# Side-chain replacements in an antibody Fv against ribosomal protein eL31

The target was large ribosomal subunit protein eL31 from unclassified Candidatus Bathyarchaeota.

Target sequence: MSGEETSEERVITINLKRIWEYSGRVRAPKAVRFVREQAARHLKTNPENVKIDEELNRYIWSRGLKHPPRKVRVKAERTEEDMYVLKLAG

Starting Fv, numbered sequentially along each chain: VH: EVQLVQSGAEVKKPGASVKVSCKASGYTIDYDRTHWVRQAPGQGLEWIGGIIPKPGITKYRQKFQGRVTMTADTSTSTVYMELSSLRSEDTAVYYCARIFDGDDDDDPVFGFDVWGQGTLVTVSS VL: DVQVTQSPSSLSASVGDRVTITCRSSQSVRPLFGYNTLSWYLHKPGKAPQLLIYEISNRASGVPDRFSGSGSGTDFTLTISSLQPEDFATYYCMQDYAMTATFGQGTKVEIK

Predicted structure:
Amino acid sequence: MSGEETSEERVITINLKRIWEYSGRVRAPKAVRFVREQAARHLKTNPENVKIDEELNRYIWSRGLKHPPRKVRVKAERTEEDMYVLKLAG
Amino acid sequence: EVQLVQSGAEVKKPGASVKVSCKASGYTIDYDRTHWVRQAPGQGLEWIGGIIPKPGITKYRQKFQGRVTMTADTSTSTVYMELSSLRSEDTAVYYCARIFDGDDDDDPVFGFDVWGQGTLVTVSS
Amino acid sequence: DVQVTQSPSSLSASVGDRVTITCRSSQSVRPLFGYNTLSWYLHKPGKAPQLLIYEISNRASGVPDRFSGSGSGTDFTLTISSLQPEDFATYYCMQDYAMTATFGQGTKVEIK
């Protein structure tokens, strides 16, 4: 769960393989929630302070409800005092 | 039987808007990707954008951003595309098409496996 | 953003010929864990496009086995092993990445 951090952004790799153990009907929304929760843990903040930008959300959903990616790399940008936005990392 | 049936042809003046409907039967649109593709006379296929109805996720080709809106009504199994500020260059046949996410009985097909019949939109002064 | 280029733009062939159409993506879309959904379509005037091949090499239901797809990375190929009279059409490849669909410009196949 570690990755190289920049001085202005944190890049976090999140393994979603356990999401595939759930029913297909719930995978994409669970993957979105899990990404927020895992990023919040790395950032030492609450999940409600972590937002997923539209591009990252579309990426997780991009093969439909049942086929989220097995891993995702995100970058966390601080937007306000205790708030972060997660973006898809290149 | 899986079908997409589109609304009829439209004639519009420049500056107007058009809203094309795409009614699905034989499957549930809620979590499948429904996309819009057009072909202008003498041109190839051009992707406009897509929607996943229930989560409300949309993506538009950049050149249409700000002029196109895609919506859905899951209770009527219908997807809509509205294109505003029409120009003569928007004259085309507009298609809806799905990408099937699979169900209990059938595997996904990650390509446009079902298409609507097309809707001709003519923009002329 | 991804650009997809087909070649040739048109060709003429006789019934029974082997026809090969290529599709090149301007950049690999695999750096985000391997999502590459390249597909091929047949389009005839007055009709909706028809899916031929999805995920590079899988034939869609009802598609004859003379159609095959191959490729990897940025380079993909549709092959028609023995052209039939009903195969005259325009063919398109399409790459789907992160809910963005990108079509090639098309290849018109004319049958003599």

All structures and binding outcomes here were computed, and none was checked by experiment.

## The light-chain tyrosines

The first candidate combined Y to L at VL position 35 with Y to R at VL position 97. Bearing these replacements, the binder was predicted to bind less strongly than the starting design. VL Y35 had rested against target R63 and hydrogen-bonded to the backbone of target P68, while VL Y97 only grazed target Y59. Leucine cannot make that hydrogen bond, but the complex could not be modelled reliably, and neither change could be singled out.

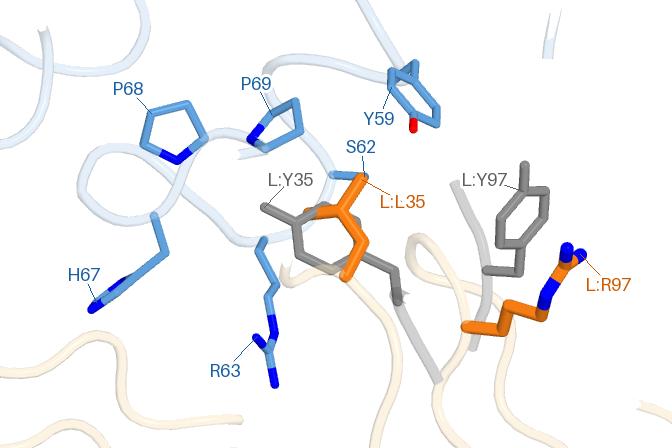
Y to L at VL 35 and Y to R at VL 97 near target Y59, R63 and P68, with old side chains gray, new ones orange and target residues blue. Dashes in these pictures mark polar contacts in a single prediction; some don't hold up in repeat predictions, and the text doesn't count them.

## The heavy chain around target W61 and S62

The candidate with Y to V at VH position 31 and T to Y at VH position 58, modelled with the target, was seemingly a weaker binder. VH Y31 had covered target W61 and L65, a surface valine would struggle to span. VH T58 had bonded to target R58 through its backbone, which tyrosine could in principle preserve, though no dependable structure showed whether it did.

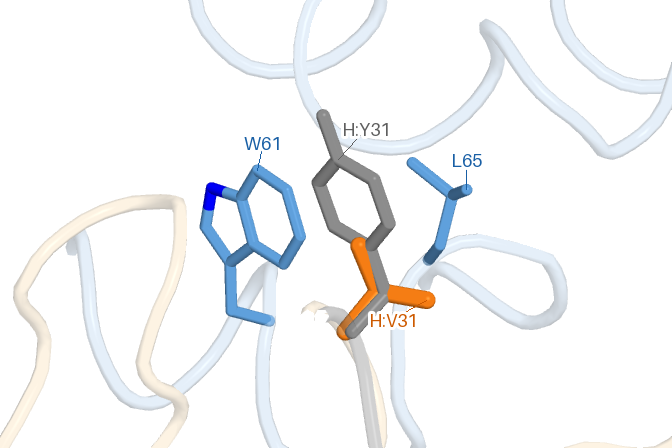
Y to V at VH 31, beside target W61 and L65.

Against the target, Y to V at VH position 31 with P to W at VH position 55 made for a worse predicted binder. Both original residues had leaned on target W61, and the variant's placement was uncertain. Two setbacks sharing the valine cast suspicion on it, although it was never tested alone.

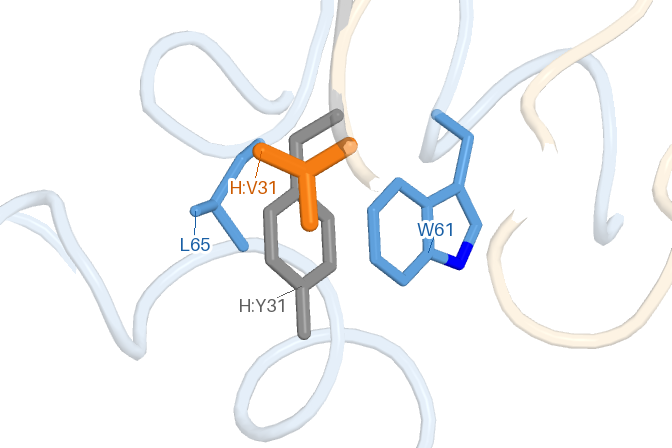
Y to V at VH 31, laid onto the earlier design's pose beside target W61 and L65.

Bearing R to Q at VH position 33 and T to V at VH position 58, the binder was expected to bind less strongly. VH R33 had lain along target S62 and R63 and hydrogen-bonded to the serine's backbone. The shorter glutamine may have fallen short, but without a trustworthy model I could not separate that from any effect on the VH 58 backbone bond.

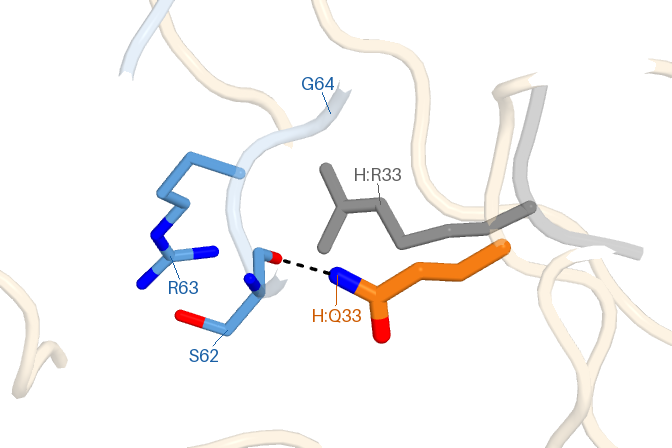
R to Q at VH 33, with target S62, R63 and G64.

The candidate with I to W at VH position 52 and I to K at VH position 57 appeared weaker when modelled. Both isoleucines had pressed against target W61, and VH I57 also met target R58. No clear binding mode emerged; tryptophan may have crowded the patch, or lysine repelled the arginine. The starting design remained the current lead.

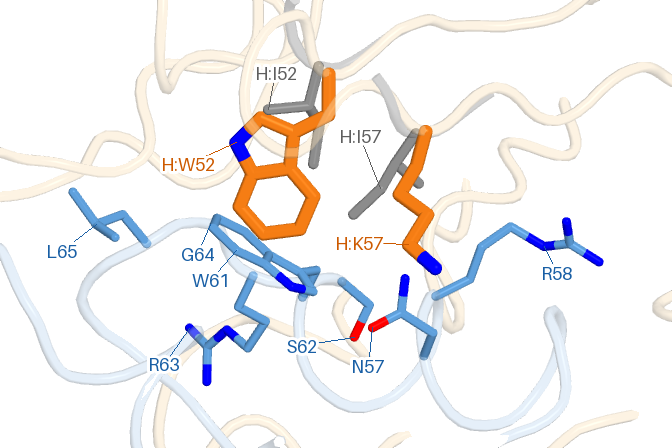
I to W at VH 52 and I to K at VH 57, laid onto the earlier design's pose near target R58 and W61.

## CDR-H3 and the light-chain loops

Together, F to G at VH position 100 and F to N at VL position 33 made for a far better predicted binder, and both were carried forward. VH 100 had no stable target contact before or after. VL F33 had lain across target K71, V72 and R73, whereas asparagine only brushed target Y59, R63 and R70.

Elsewhere, VH R33 gained a hydrogen bond to the target R63 backbone and contact with target G64, and the VH D103 backbone bonded to target K66. VH P108 and F110 let go of target H67, and VH F110 of target R63 too. Removing one or both rings perhaps let the loops settle differently.

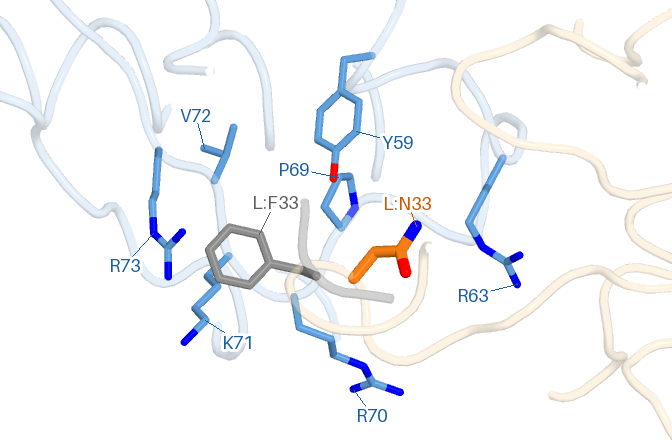
F to N at VL 33, with target Y59, R63 and P69 through R73.

Bearing D to A at VH position 101 and A to Y at VL position 98, the binder was predicted to bind far less strongly than the current lead. VH D101 had hydrogen-bonded to target H67 and the target K66 backbone, which a methyl side chain cannot do. VL A98 had just reached target Y59 and S62, where tyrosine might not have fitted. The new complex was too uncertain to test either idea.

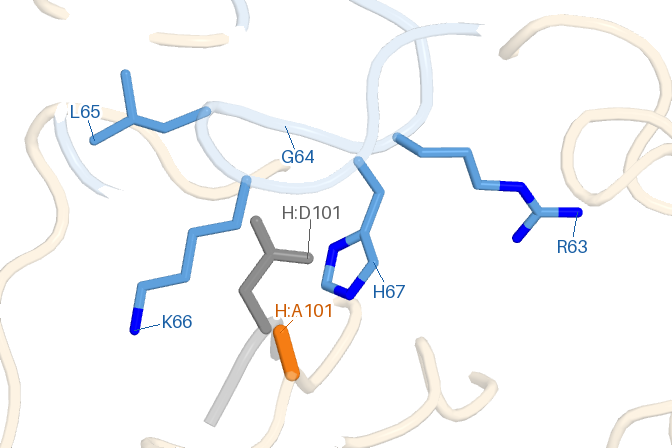
D to A at VH 101, beside the target loop from R63 to H67.

## Around target R58 and Y59

The candidate with Y to L at VL position 97, modelled in the complex, was seemingly weaker. In the current lead, the tyrosine sat against target Y59. Leucine made no lasting contact, and VL M99 lost its hold on target R58, suggesting that this site needed the reach or flat face of a ring.

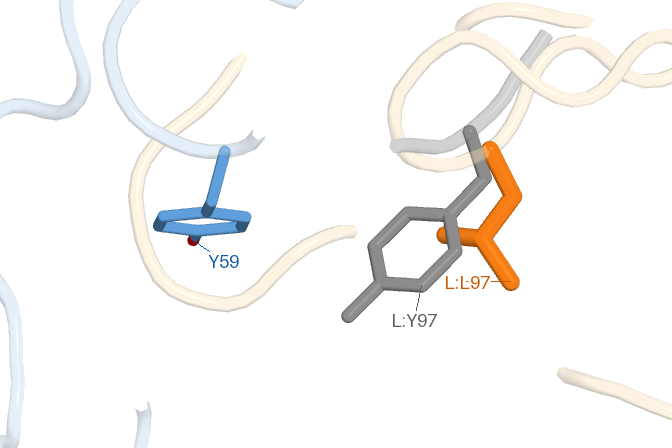
Y to L at VL 97, beside target Y59.

Against the target, I to L at VH position 57 made for a worse binder in the prediction. Leucine kept the contacts with target R58 and W61 and added target N57, so the contacts did not explain the decline.

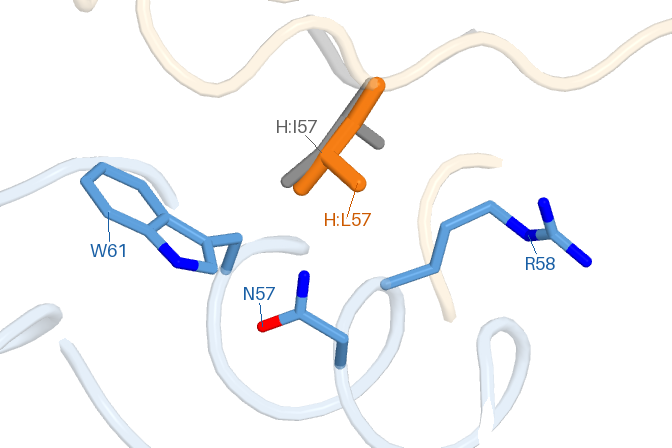
I to L at VH 57, with target N57, R58 and W61.

Bearing R to D at VL position 30, the binder was predicted to bind more strongly, and it became the current lead. Arginine had found no steady partner, but aspartate touched and hydrogen-bonded to target Y59. VL N33 also gained hydrogen bonds to that tyrosine and to the backbone of target R70 and K71. A short acid probably helped seat CDR-L1 against this basic stretch.

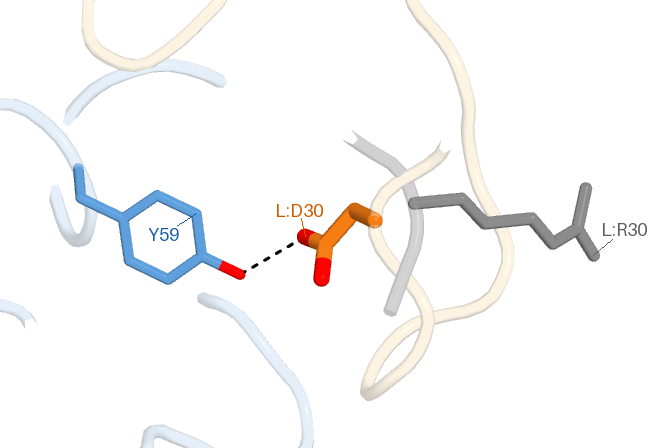
R to D at VL 30 beside target Y59, with the old binder laid onto the new pose.

The candidate with K to D at VH position 59 and D to E at VH position 103 seemed far weaker when modelled. VH K59 had sat near the like charge of target R58, and aspartate turned that into a salt bridge. However, VH E103 lost the backbone bond to target K66, VH T58 lost its bond to target R58, and VL D30 left target Y59. These losses apparently outweighed the gains, which included another salt bridge, from VH D106 to target R27.

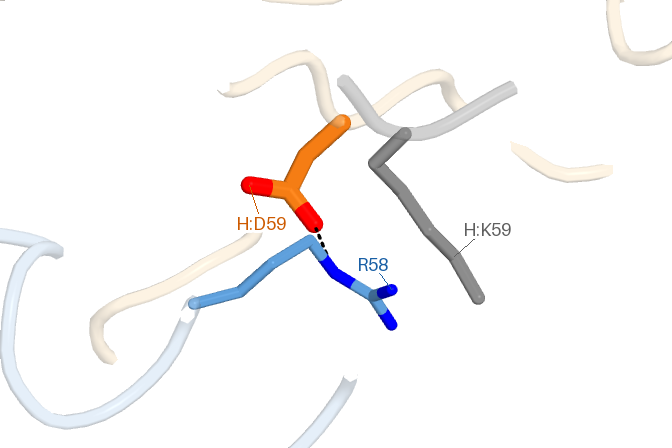
K to D at VH 59, beside target R58.

Together, D to W at VL position 30 and Y to G at VL position 97 made for a far worse predicted binder. Both original residues had engaged target Y59, and VL Y97 also reached target L88. No convincing complex formed, plausibly because a hydrogen-bonding acid and a ring were removed at once.

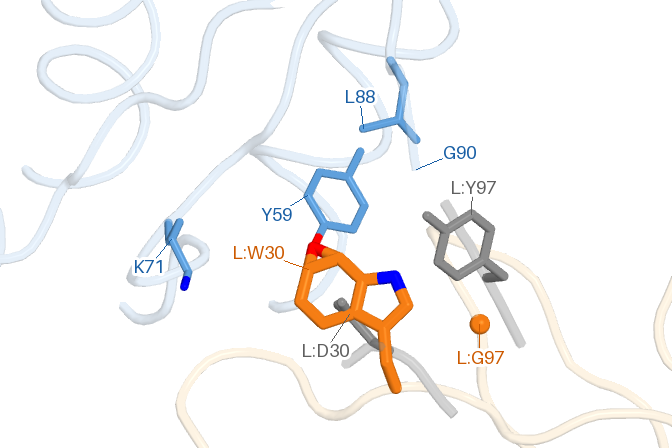
D to W at VL 30 and Y to G at VL 97, with target Y59, K71 and L88.

## The target loop and its flanking helix and strands

Bearing N to T at VL position 33, the binder was expected to bind far less strongly. Asparagine had rested on target P69 while bonding to target Y59 and the backbone of target R70 and K71. Threonine merely skimmed target Y59 and P69, and VL Y97 slipped off target Y59. Polarity alone seemed insufficient without the amide's length and its paired donor and acceptor.

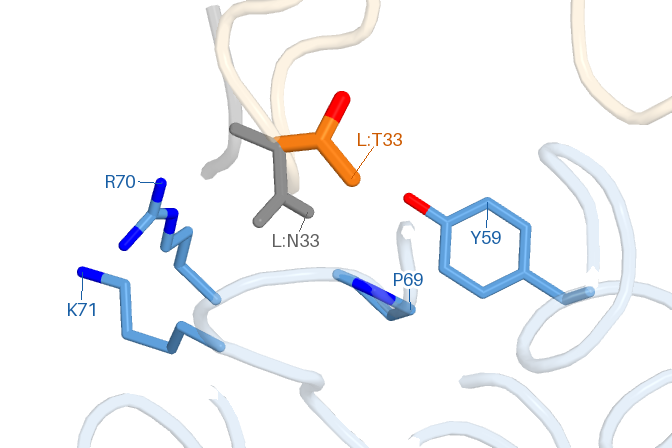
N to T at VL 33, with target Y59, P69, R70 and K71.

The candidate with R to I at VH position 33 and D to I at VH position 105, once modelled, looked far weaker. VH I33 touched target S62 and R63 but lacked the arginine's hydrogen bond. VH 105 traded glancing contacts with target R27, K66 and H67 for packing against target W20. The salt bridge from VL E55 to target R63 and the bond from VH D103 to target K66 also disappeared, so the new hydrophobic contact seemed poor compensation.

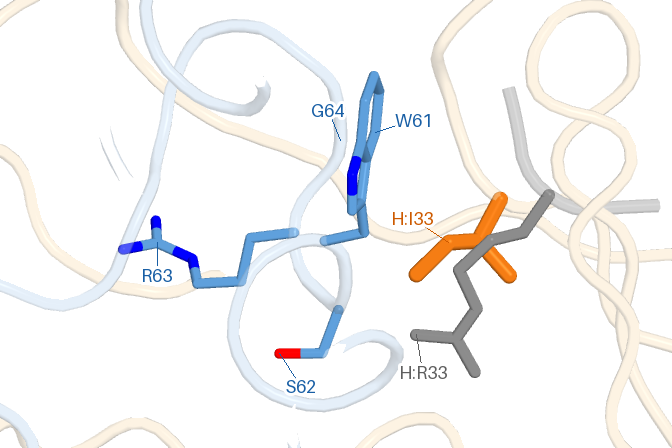
R to I at VH 33, with target W61 through G64.

Against the target, P to I at VH position 55 with D to V at VL position 30 made for a far worse computed binder. Isoleucine met target W61 as proline had. Valine lost target Y59, and VL N33 lost the hydrogen bonds that had arrived with VL D30. That pointed toward the light-chain replacement without clearing its partner.

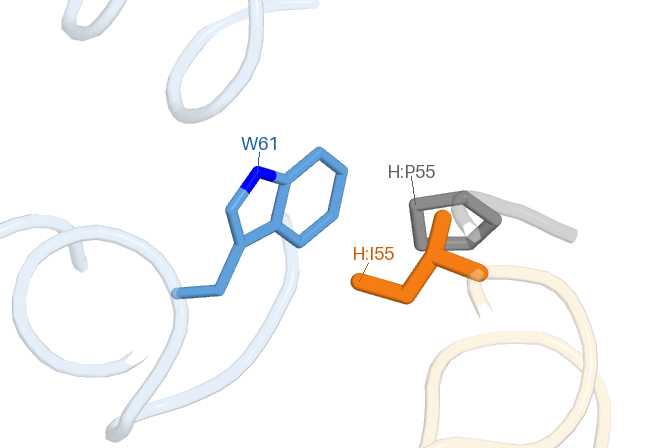
P to I at VH 55, beside target W61.

Bearing G to D at VH position 102 and L to D at VL position 32, the binder was predicted to bind far less strongly. VH G102 had grazed target K66, and VL L32 had lain against target V72 and R73. Neither aspartate held a contact, despite those basic residues. VL D30 also released target Y59, and VL N33 the target R70 backbone, as though leucine had been anchoring the loop.

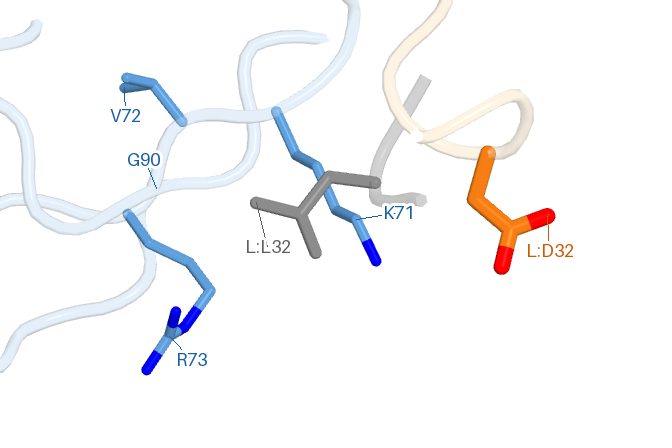
L to D at VL 32, with target K71, V72 and R73.

The candidate with I to F at VH position 99 and Y to F at VL position 97, modelled with the target, was seemingly stronger and became the current lead. VH F99 lightly touched target S62, where isoleucine had made no stable contact. VL F97 kept the contacts with target Y59 and L88, and VL A98 gained one with target R58. The hydroxyl appeared dispensable, but neither replacement could take sole credit.

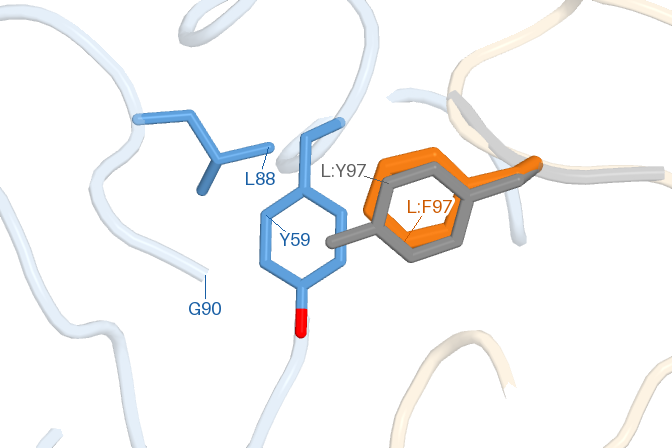
Y to F at VL 97, with target Y59 and L88.

## The whole interface

That candidate was the best overall, predicted to bind far better than the start. It carried F99 and G100 in VH, and D30, N33 and F97 in VL.

Final sequence: VH: EVQLVQSGAEVKKPGASVKVSCKASGYTIDYDRTHWVRQAPGQGLEWIGGIIPKPGITKYRQKFQGRVTMTADTSTSTVYMELSSLRSEDTAVYYCARFGDGDDDDDPVFGFDVWGQGTLVTVSS VL: DVQVTQSPSSLSASVGDRVTITCRSSQSVDPLNGYNTLSWYLHKPGKAPQLLIYEISNRASGVPDRFSGSGSGTDFTLTISSLQPEDFATYYCMQDFAMTATFGQGTKVEIK

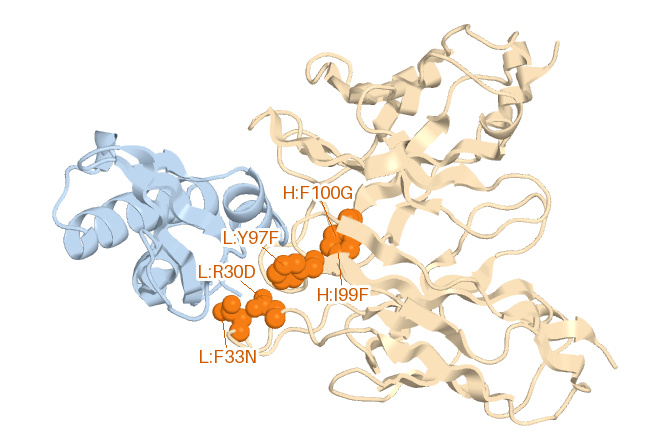
The final complex, with the target pale blue, the binder pale orange and side chains that differ from the start as orange spheres.

The predictions favored a light chain organized around target Y59: a short acid at VL 30, an amide at VL 33 reaching the target backbone, and an aromatic ring at VL 97. Alongside these, hydrophobic VL L32 lay on the target strand, while VL Y35 and E55 held target R63. In the heavy chain, they favored keeping VH Y31, I52, P55 and I57 around target W61 and VH R33 at the target S62 backbone. VH F99 and G100 were supported only as members of pairs.

They disfavored trading these rings and hydrogen-bonding groups for aliphatic side chains, or shortening the VL 33 amide. Nor was adding acid a general answer to this basic surface: it improved predicted binding where it supported neighbouring hydrogen bonds, whereas candidates that lost those bonds fared worse even with new salt bridges.